The surface that this antibody Fv covered on structural protein P5 from Porphyromonas was built from helices and the loops next to them. One helix offered a row of polar and charged side chains and ran out into a glycine-containing loop, while a neighbouring patch offered valine, leucine and phenylalanine. All structures and binding effects described here were predicted by computation, and none was measured.

The target sequence was: MTQPRGLRNNNPLNIRRTQSKWLGEVDSLKGQRDTAFCQFSSLVYGYRAAGKLLQTYQKKYKLYVLSQIIGRWAPPSENNTRAYADRVATQMTQELGEPISVASLLDVCKDKETLCALLVSMHLVENGQFPSALELNAINQAVAMLCRG

The starting antibody was: VH: EVQLVQSGAEVKKPGASVKVSCKASGYSFLQSIIHWVRQAPGQGLEWIGGITVYLDKEKYRQKFQGRVTMTADTSTSTVYMELSSLRSEDTAVYYCARQNNVMSGDRLTYFLDVWGQGTLVTVSS VL: DVQVTQSPSSLSASVGDRVTITCRSSQSIDYSDGNSSYSWYLHKPGKAPQLLIYEITNRASGVPDRFSGSGSGTDFTLTISSLQPEDFATYYCMQLEAMTLTFGQGTKVEIK

This is the structural model for those sequences.
């Protein structure tokens, strides 16, 4: 019946609102405001914001290790962070065809495939289901926007 | 419903190349991981490689590295496998198969649930 | 690389017999990191392979109850509790990890 909160908000990775607004962030969708989580005018903008935030982790905070990336994204105070990181590693291994562990170093700024697989894997954990074809297209578009500059 | 339909049988000479197609229908092609598996006469099943469609990312068995190319065309929902420098040992039935990923409890599991009908490739002088 | 060794290579049995086919993995199947999956396939001449069992114990849709799977340590097995005439086929185990498939050598089951 009800979509997951992130999907209703075009915010599949559940980015919280701050005073700053993301590209494509809106105040409400269909007359409904989520006061805690960002809402985006389209899925592409929601995935772009998530990808940009992950790139910021690398550029600003030098977080390259999967467990550290997930630790910042889904802190232990609110999540089972180890289970989250383990599920992401397992899914990324499958998608990329190479061993990924919680200790793996990721380059989400230069490696488009890695960023795509990371977003797909985090979507699976956040929403309980693999991205649809429309969502996969939106992820690819978002990563293309981020990797052009 | 979910189907993988392969191109027809091929007869090739040693040194030539063959390109086998595998057209998907009845499901979302972009979500696919597609594998190629062959069976030579009197032999078992042998994995050749696979492709993650939405990433356009291939992985090949080392034995075939340098001789095999796998591609996907999302506009036609078709994957291709091209094998070059053919030898008589490459005579086989070539299958494509879809990898399905299923969450069972807390565990993600993987298996090949849909197979193409097979394509006989015969390499002879 | 993971090796999967299947035994026996062939067997003959009568209708109604219990048949057991074993695969041994070069690594433990009990789970270490969650990246590997193990499954069984049936292959008849002139037809595509067909999934029987996935994740060691789960029967695929439409597979009769006489087929079951089990395993622990490095060994996993396919059991056919009461062999039927249509069960004449070659059976393969498979290990899947990181987009890599490793098939067992196959077991040809002949019915007498």

Residues are numbered sequentially along each chain, not by an antibody scheme. Antibody residues carry the label VH or VL, and all others belong to the target. Each candidate was made from, and compared with, the best design so far, called the template.

Predicted binding held with VH S28T. The serine in CDR-H1 only grazed target A133, and threonine did the same, so its extra methyl group apparently found little to do. VH T52 picked up a contact with target E95, but the starting design remained the template.

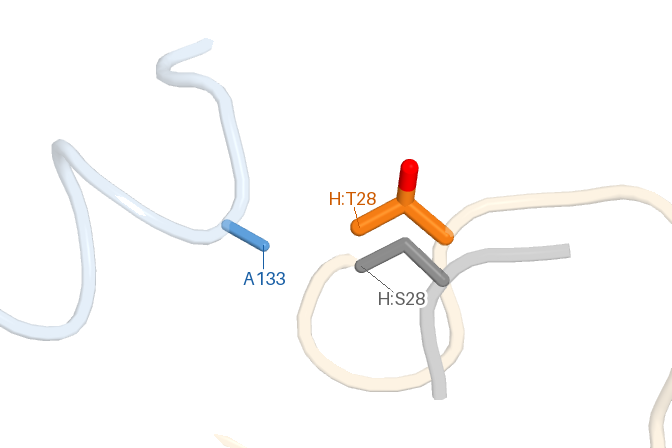
VH S28T is shown beside target A133, with the old side chain in gray, the new one in orange and the target in blue. The close-ups each come from a single predicted structure, whose polar contacts are dashed; some don't hold up in repeat predictions, and the text doesn't count them.

In the VL L96Q candidate, predicted recognition of the target was far poorer than in the template. The leucine in CDR-L3 had only brushed target Q94, whereas glutamine formed a hydrogen bond with it. The contacts therefore did not explain the loss. Possibly the leucine supported the antibody's own packing, or the amide paid more to shed water than its new bond returned. The change was dropped.

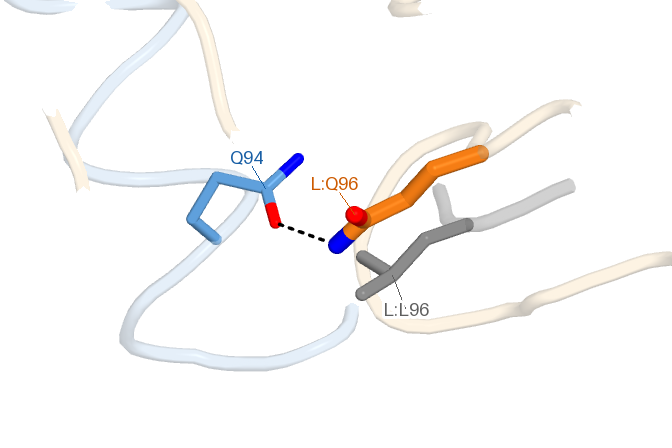
VL L96Q is shown with target Q94.

The modelled complex bearing VL S37F was likely tighter than that of the template. The serine in CDR-L1 had made no lasting contact, but phenylalanine reached target T90. In CDR-H3, VH Y110 gained a hydrogen bond to Q91, the backbone of VH D106 bonded to R87, and VH L108 shifted from Q91 to R87. The ring probably filled unused space against the helix, where threonine offers a methyl group to lean on. This candidate became the template.

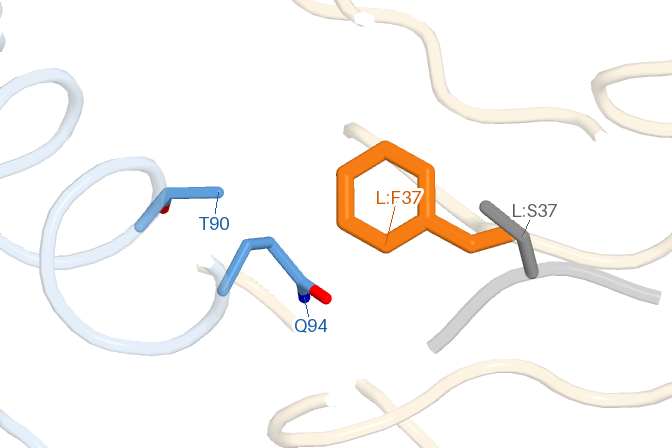
VL S37F is shown with target T90 and Q94.

VH Y54S severely undermined the predicted interaction. The tyrosine in CDR-H2 had hydrogen-bonded to target E95 and lain against E95, V120, F130 and L136, while serine retained only L136. Tyrosine seemed suited to this boundary between polar and oily surface, since its hydroxyl could serve the carboxylate while its ring covered the hydrophobic patch. The template kept it.

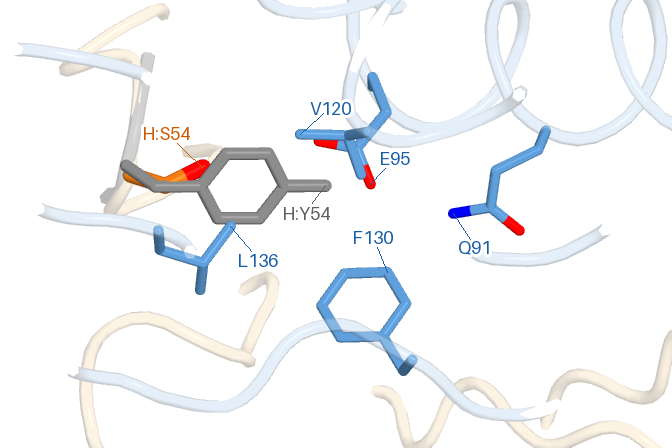
VH Y54S is shown among target Q91, E95, V120, F130 and L136.

Computed binding worsened with VH L55Y. Leucine at this CDR-H2 position had rested on target E95 and C116. Tyrosine touched E95, E113 and A117 and made its own hydrogen bond to E95, but VH Y54 lost its bond to that residue and VH T52 lost its bond to the E95 backbone. Although VH Y54 found new bonds to N140 and the L136 backbone, the larger side chain appeared to have pushed its neighbours out of a better arrangement. Leucine stayed.

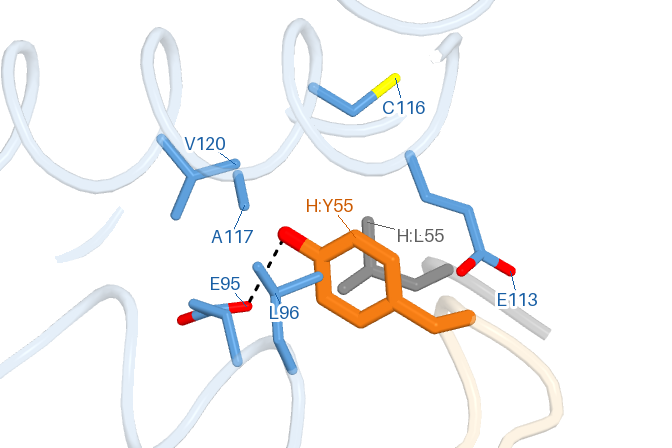
VH L55Y is shown with target E95, E113, C116 and A117 among its neighbours.

In the VH N101L candidate, predicted recognition was greatly improved over the template. Both side chains sat in CDR-H3 against target F130, so the likely difference was chemical: leucine can meet an aromatic ring without the cost of burying an amide. Elsewhere, VH Q99 gained a hydrogen bond to Q94 and VH T52 settled against E95. The losses were the bonds from the VH D106 backbone to R87 and from VL S32 to D86, along with the contact of VL Y31 with T90. The change joined VL S37F in the template.

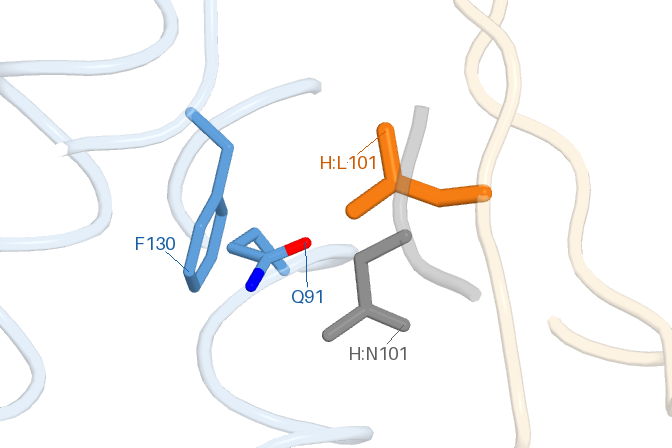
VH N101L is shown with target Q91 and F130.

The complex bearing VL E97R was predicted to be about as tight as that of the template. Neither glutamate nor arginine at this CDR-L3 position engaged the target consistently, which probably explained why even a reversal of charge mattered so little. VL N35 gained a contact with T93, but the change was not kept.

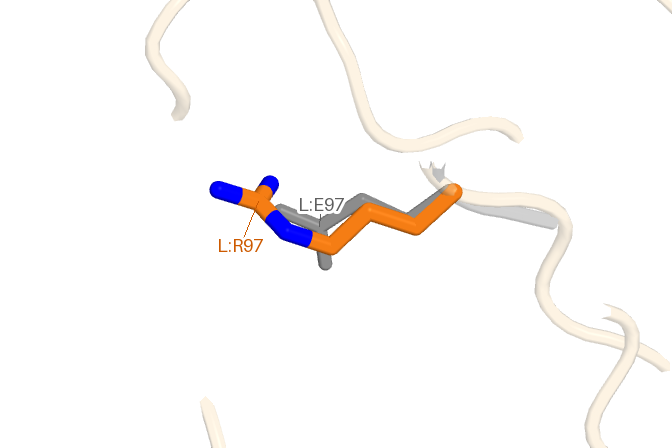
VL E97R is shown with no target residue near enough to draw.

VL M99T left the modelled interaction essentially undisturbed. Methionine in CDR-L3 had lain against target G97, and threonine touched T93 and E98 as well. VH I33 and the backbone of VL A98 engaged Q94, but VL A98 left G97 and E98, and VH K59 lost its hydrogen bond to the G97 backbone. Gains and losses around this loop seemed to cancel, and the template stood.

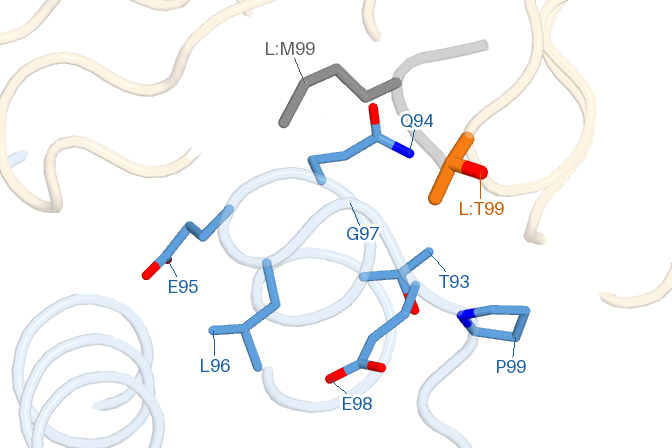
VL M99T is shown along the target stretch from T93 to P99.

Binding was predicted to hold with VH M103W/VL N35Y. In CDR-H3, tryptophan kept the methionine's contacts with target L124 and G128, reached R87 and hydrogen-bonded to the G128 backbone. In CDR-L1, where asparagine had skimmed T90, T93 and Q94, tyrosine lay against T93 and I100 and bonded to the I100 backbone. Meanwhile, VH L108 came away from R87 and T90. The larger rings brought no net benefit as a pair, their separate effects were unresolved, and neither was carried forward.

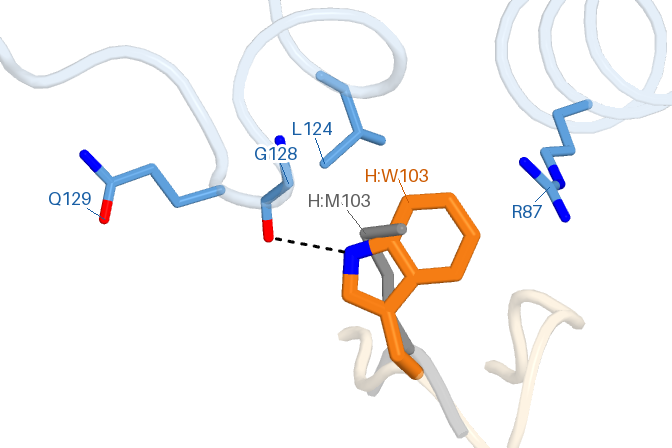
VH M103W is shown with target R87, L124, G128 and Q129.

In the VH Y110W candidate, computed recognition was far poorer than in the template. This CDR-H3 tyrosine had fitted against target T90 and Q94 while hydrogen-bonding to Q91. Tryptophan touched Q91 and Q94 but gave up the bond and the T90 contact, and packing was also lost between VH K57 and E113 and between VH L108 and R87. The helix seemed to need the shape and hydroxyl of tyrosine, which a bulkier indole could not imitate. The change was rejected.

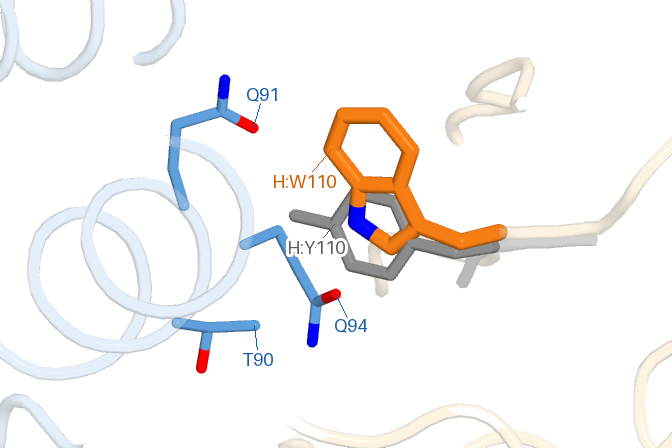
VH Y110W is shown with target T90, Q91 and Q94.

The modelled complex bearing VH Y54N/VH K57L was likely much looser than that of the template. These CDR-H2 changes removed both the tyrosine spanning target E95 and the hydrophobic patch and the lysine that lay against L96 and formed a salt bridge with E113. The candidate could not be placed reliably on the target, so its contacts were unknown. The earlier serine result made loss of the ring a plausible cause, though the lysine's share could not be separated. Both changes were discarded.

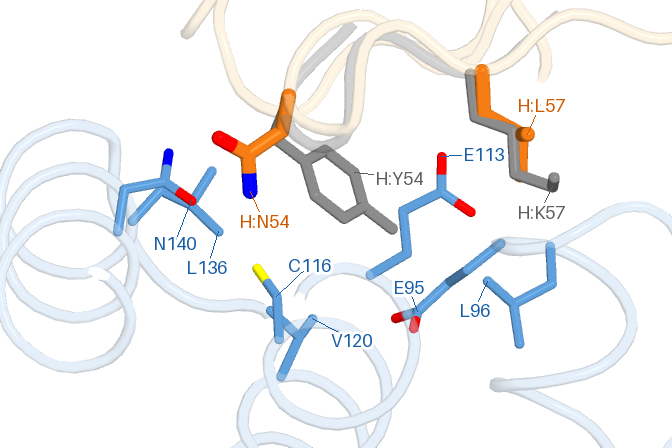
VH Y54N/VH K57L is laid onto the template's pose, near target residues including E95, L96, E113, V120 and L136.

Due to VH K57W/VH M103L, the predicted interaction was undermined. Tryptophan still touched target L96 and E113 and added a hydrogen bond to the L96 backbone, but it could not form the lysine's salt bridge. In CDR-H3, leucine kept the methionine's contact with G128 and lost that with L124. The missing charge, the shorter reach or both could have been responsible, and the template was unchanged.

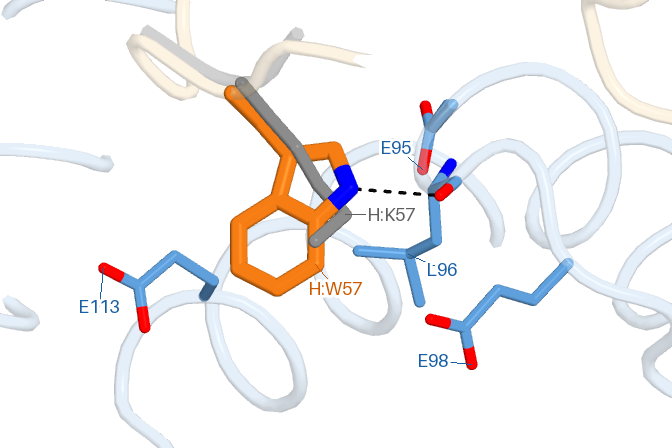
VH K57W is shown with target E95, L96, E98 and E113.

Expected binding held with VL L96M. Methionine, like leucine, made only glancing contact with target Q94. Set beside the heavy loss with glutamine, this suggested that a nonpolar side chain mattered more at this CDR-L3 position than a direct bond to the target. The template retained leucine.

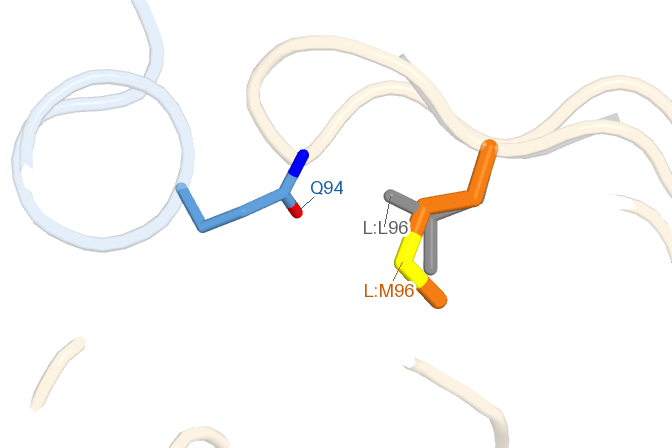
VL L96M is shown with target Q94.

In the VH F29L/VH E58P candidate, predicted recognition was improved over the template. Neither position, in CDR-H1 and CDR-H2 respectively, held a stable contact with the target before or after. Nearby, VH Q31 gained packing against S132 and VH I33 against Q94, while VH Y54 and VH L101 drew away from F130 and VL A98 from G97. These shifts offered no clear explanation. A smaller side chain and a backbone-restricting proline may have altered how the loops sat, but neither could be credited alone. Both entered the template.

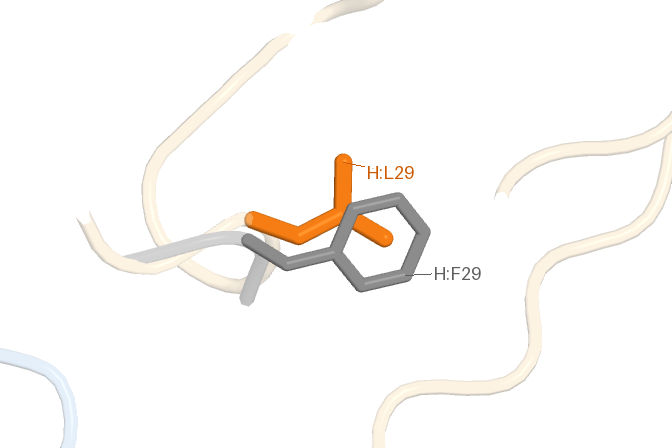
VH F29L is shown with no target residue close enough to appear.

The complex bearing VH L30I/VH G105D was computed to be about as tight as that of the template. Isoleucine in CDR-H1 covered target A133 and L136 just as leucine had. In CDR-H3, glycine had scarcely reached R87, whereas the aspartate and its neighbour VH S104 both hydrogen-bonded to it through their backbones. The added charge formed no salt bridge, perhaps one reason the pair brought no gain. Neither change was adopted.

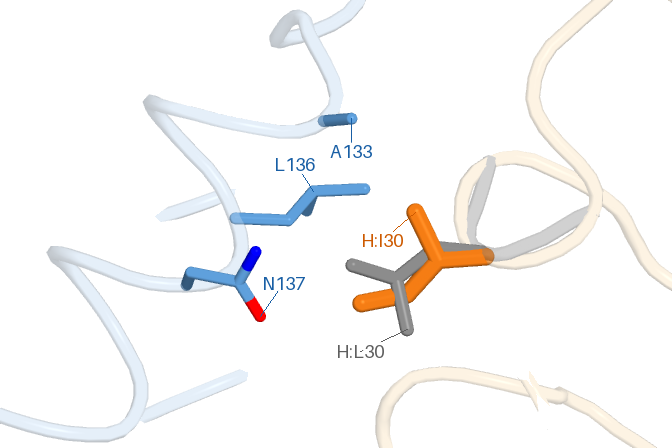
VH L30I is shown with target A133, L136 and N137.

The best design overall carried VL S37F, VH N101L and VH F29L/VH E58P. It was predicted to bind far better than the starting antibody, and its interface was modelled with confidence.

Its sequence was: VH: EVQLVQSGAEVKKPGASVKVSCKASGYSLLQSIIHWVRQAPGQGLEWIGGITVYLDKPKYRQKFQGRVTMTADTSTSTVYMELSSLRSEDTAVYYCARQNLVMSGDRLTYFLDVWGQGTLVTVSS VL: DVQVTQSPSSLSASVGDRVTITCRSSQSIDYSDGNSFYSWYLHKPGKAPQLLIYEITNRASGVPDRFSGSGSGTDFTLTISSLQPEDFATYYCMQLEAMTLTFGQGTKVEIK

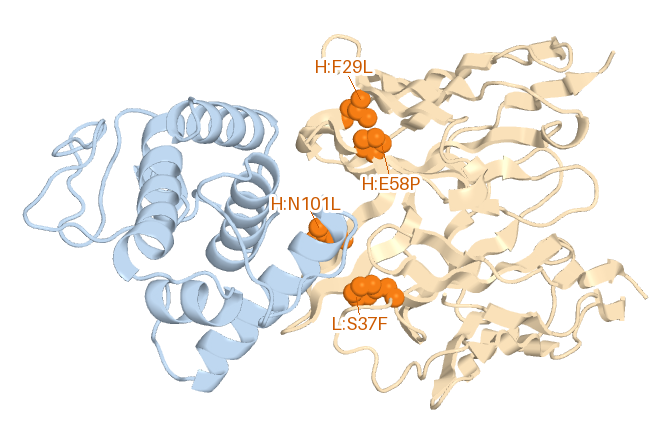
The whole final complex is shown with the target in pale blue, the antibody in pale orange and the side chains that differ from the start as orange spheres.

Taken together, the predictions favored a binder that gripped the target's polar helix with tyrosines. VH Y54 bonded to E95 while covering V120 and L136, and VH Y110 bonded to Q91 while lying against T90 and Q94. Around them, the preferred side chains were hydrophobic: phenylalanine at VL 37 against T90, leucine over asparagine at VH 101, leucine over tyrosine at VH 55, and leucine or methionine at VL 96. The benefit at VH 101 may have been partly indirect, since its F130 contact did not persist in the best design. On the less certain evidence of paired changes, the predictions also favored lysine at VH 57 opposite E113, a side chain at VH 103 long enough to reach L124, and leucine at VH 29 together with proline at VH 58.

They disfavored shrinking VH Y54, enlarging VH Y110 or VH L55, and putting a polar amide at VL 96. Extra contacts at the edges of the site often earned nothing, and a new hydrogen bond was no assurance of better predicted binding. What fared best against this target was added nonpolar character and changes within the loops that left the tyrosine hydrogen bonds and the salt bridge intact.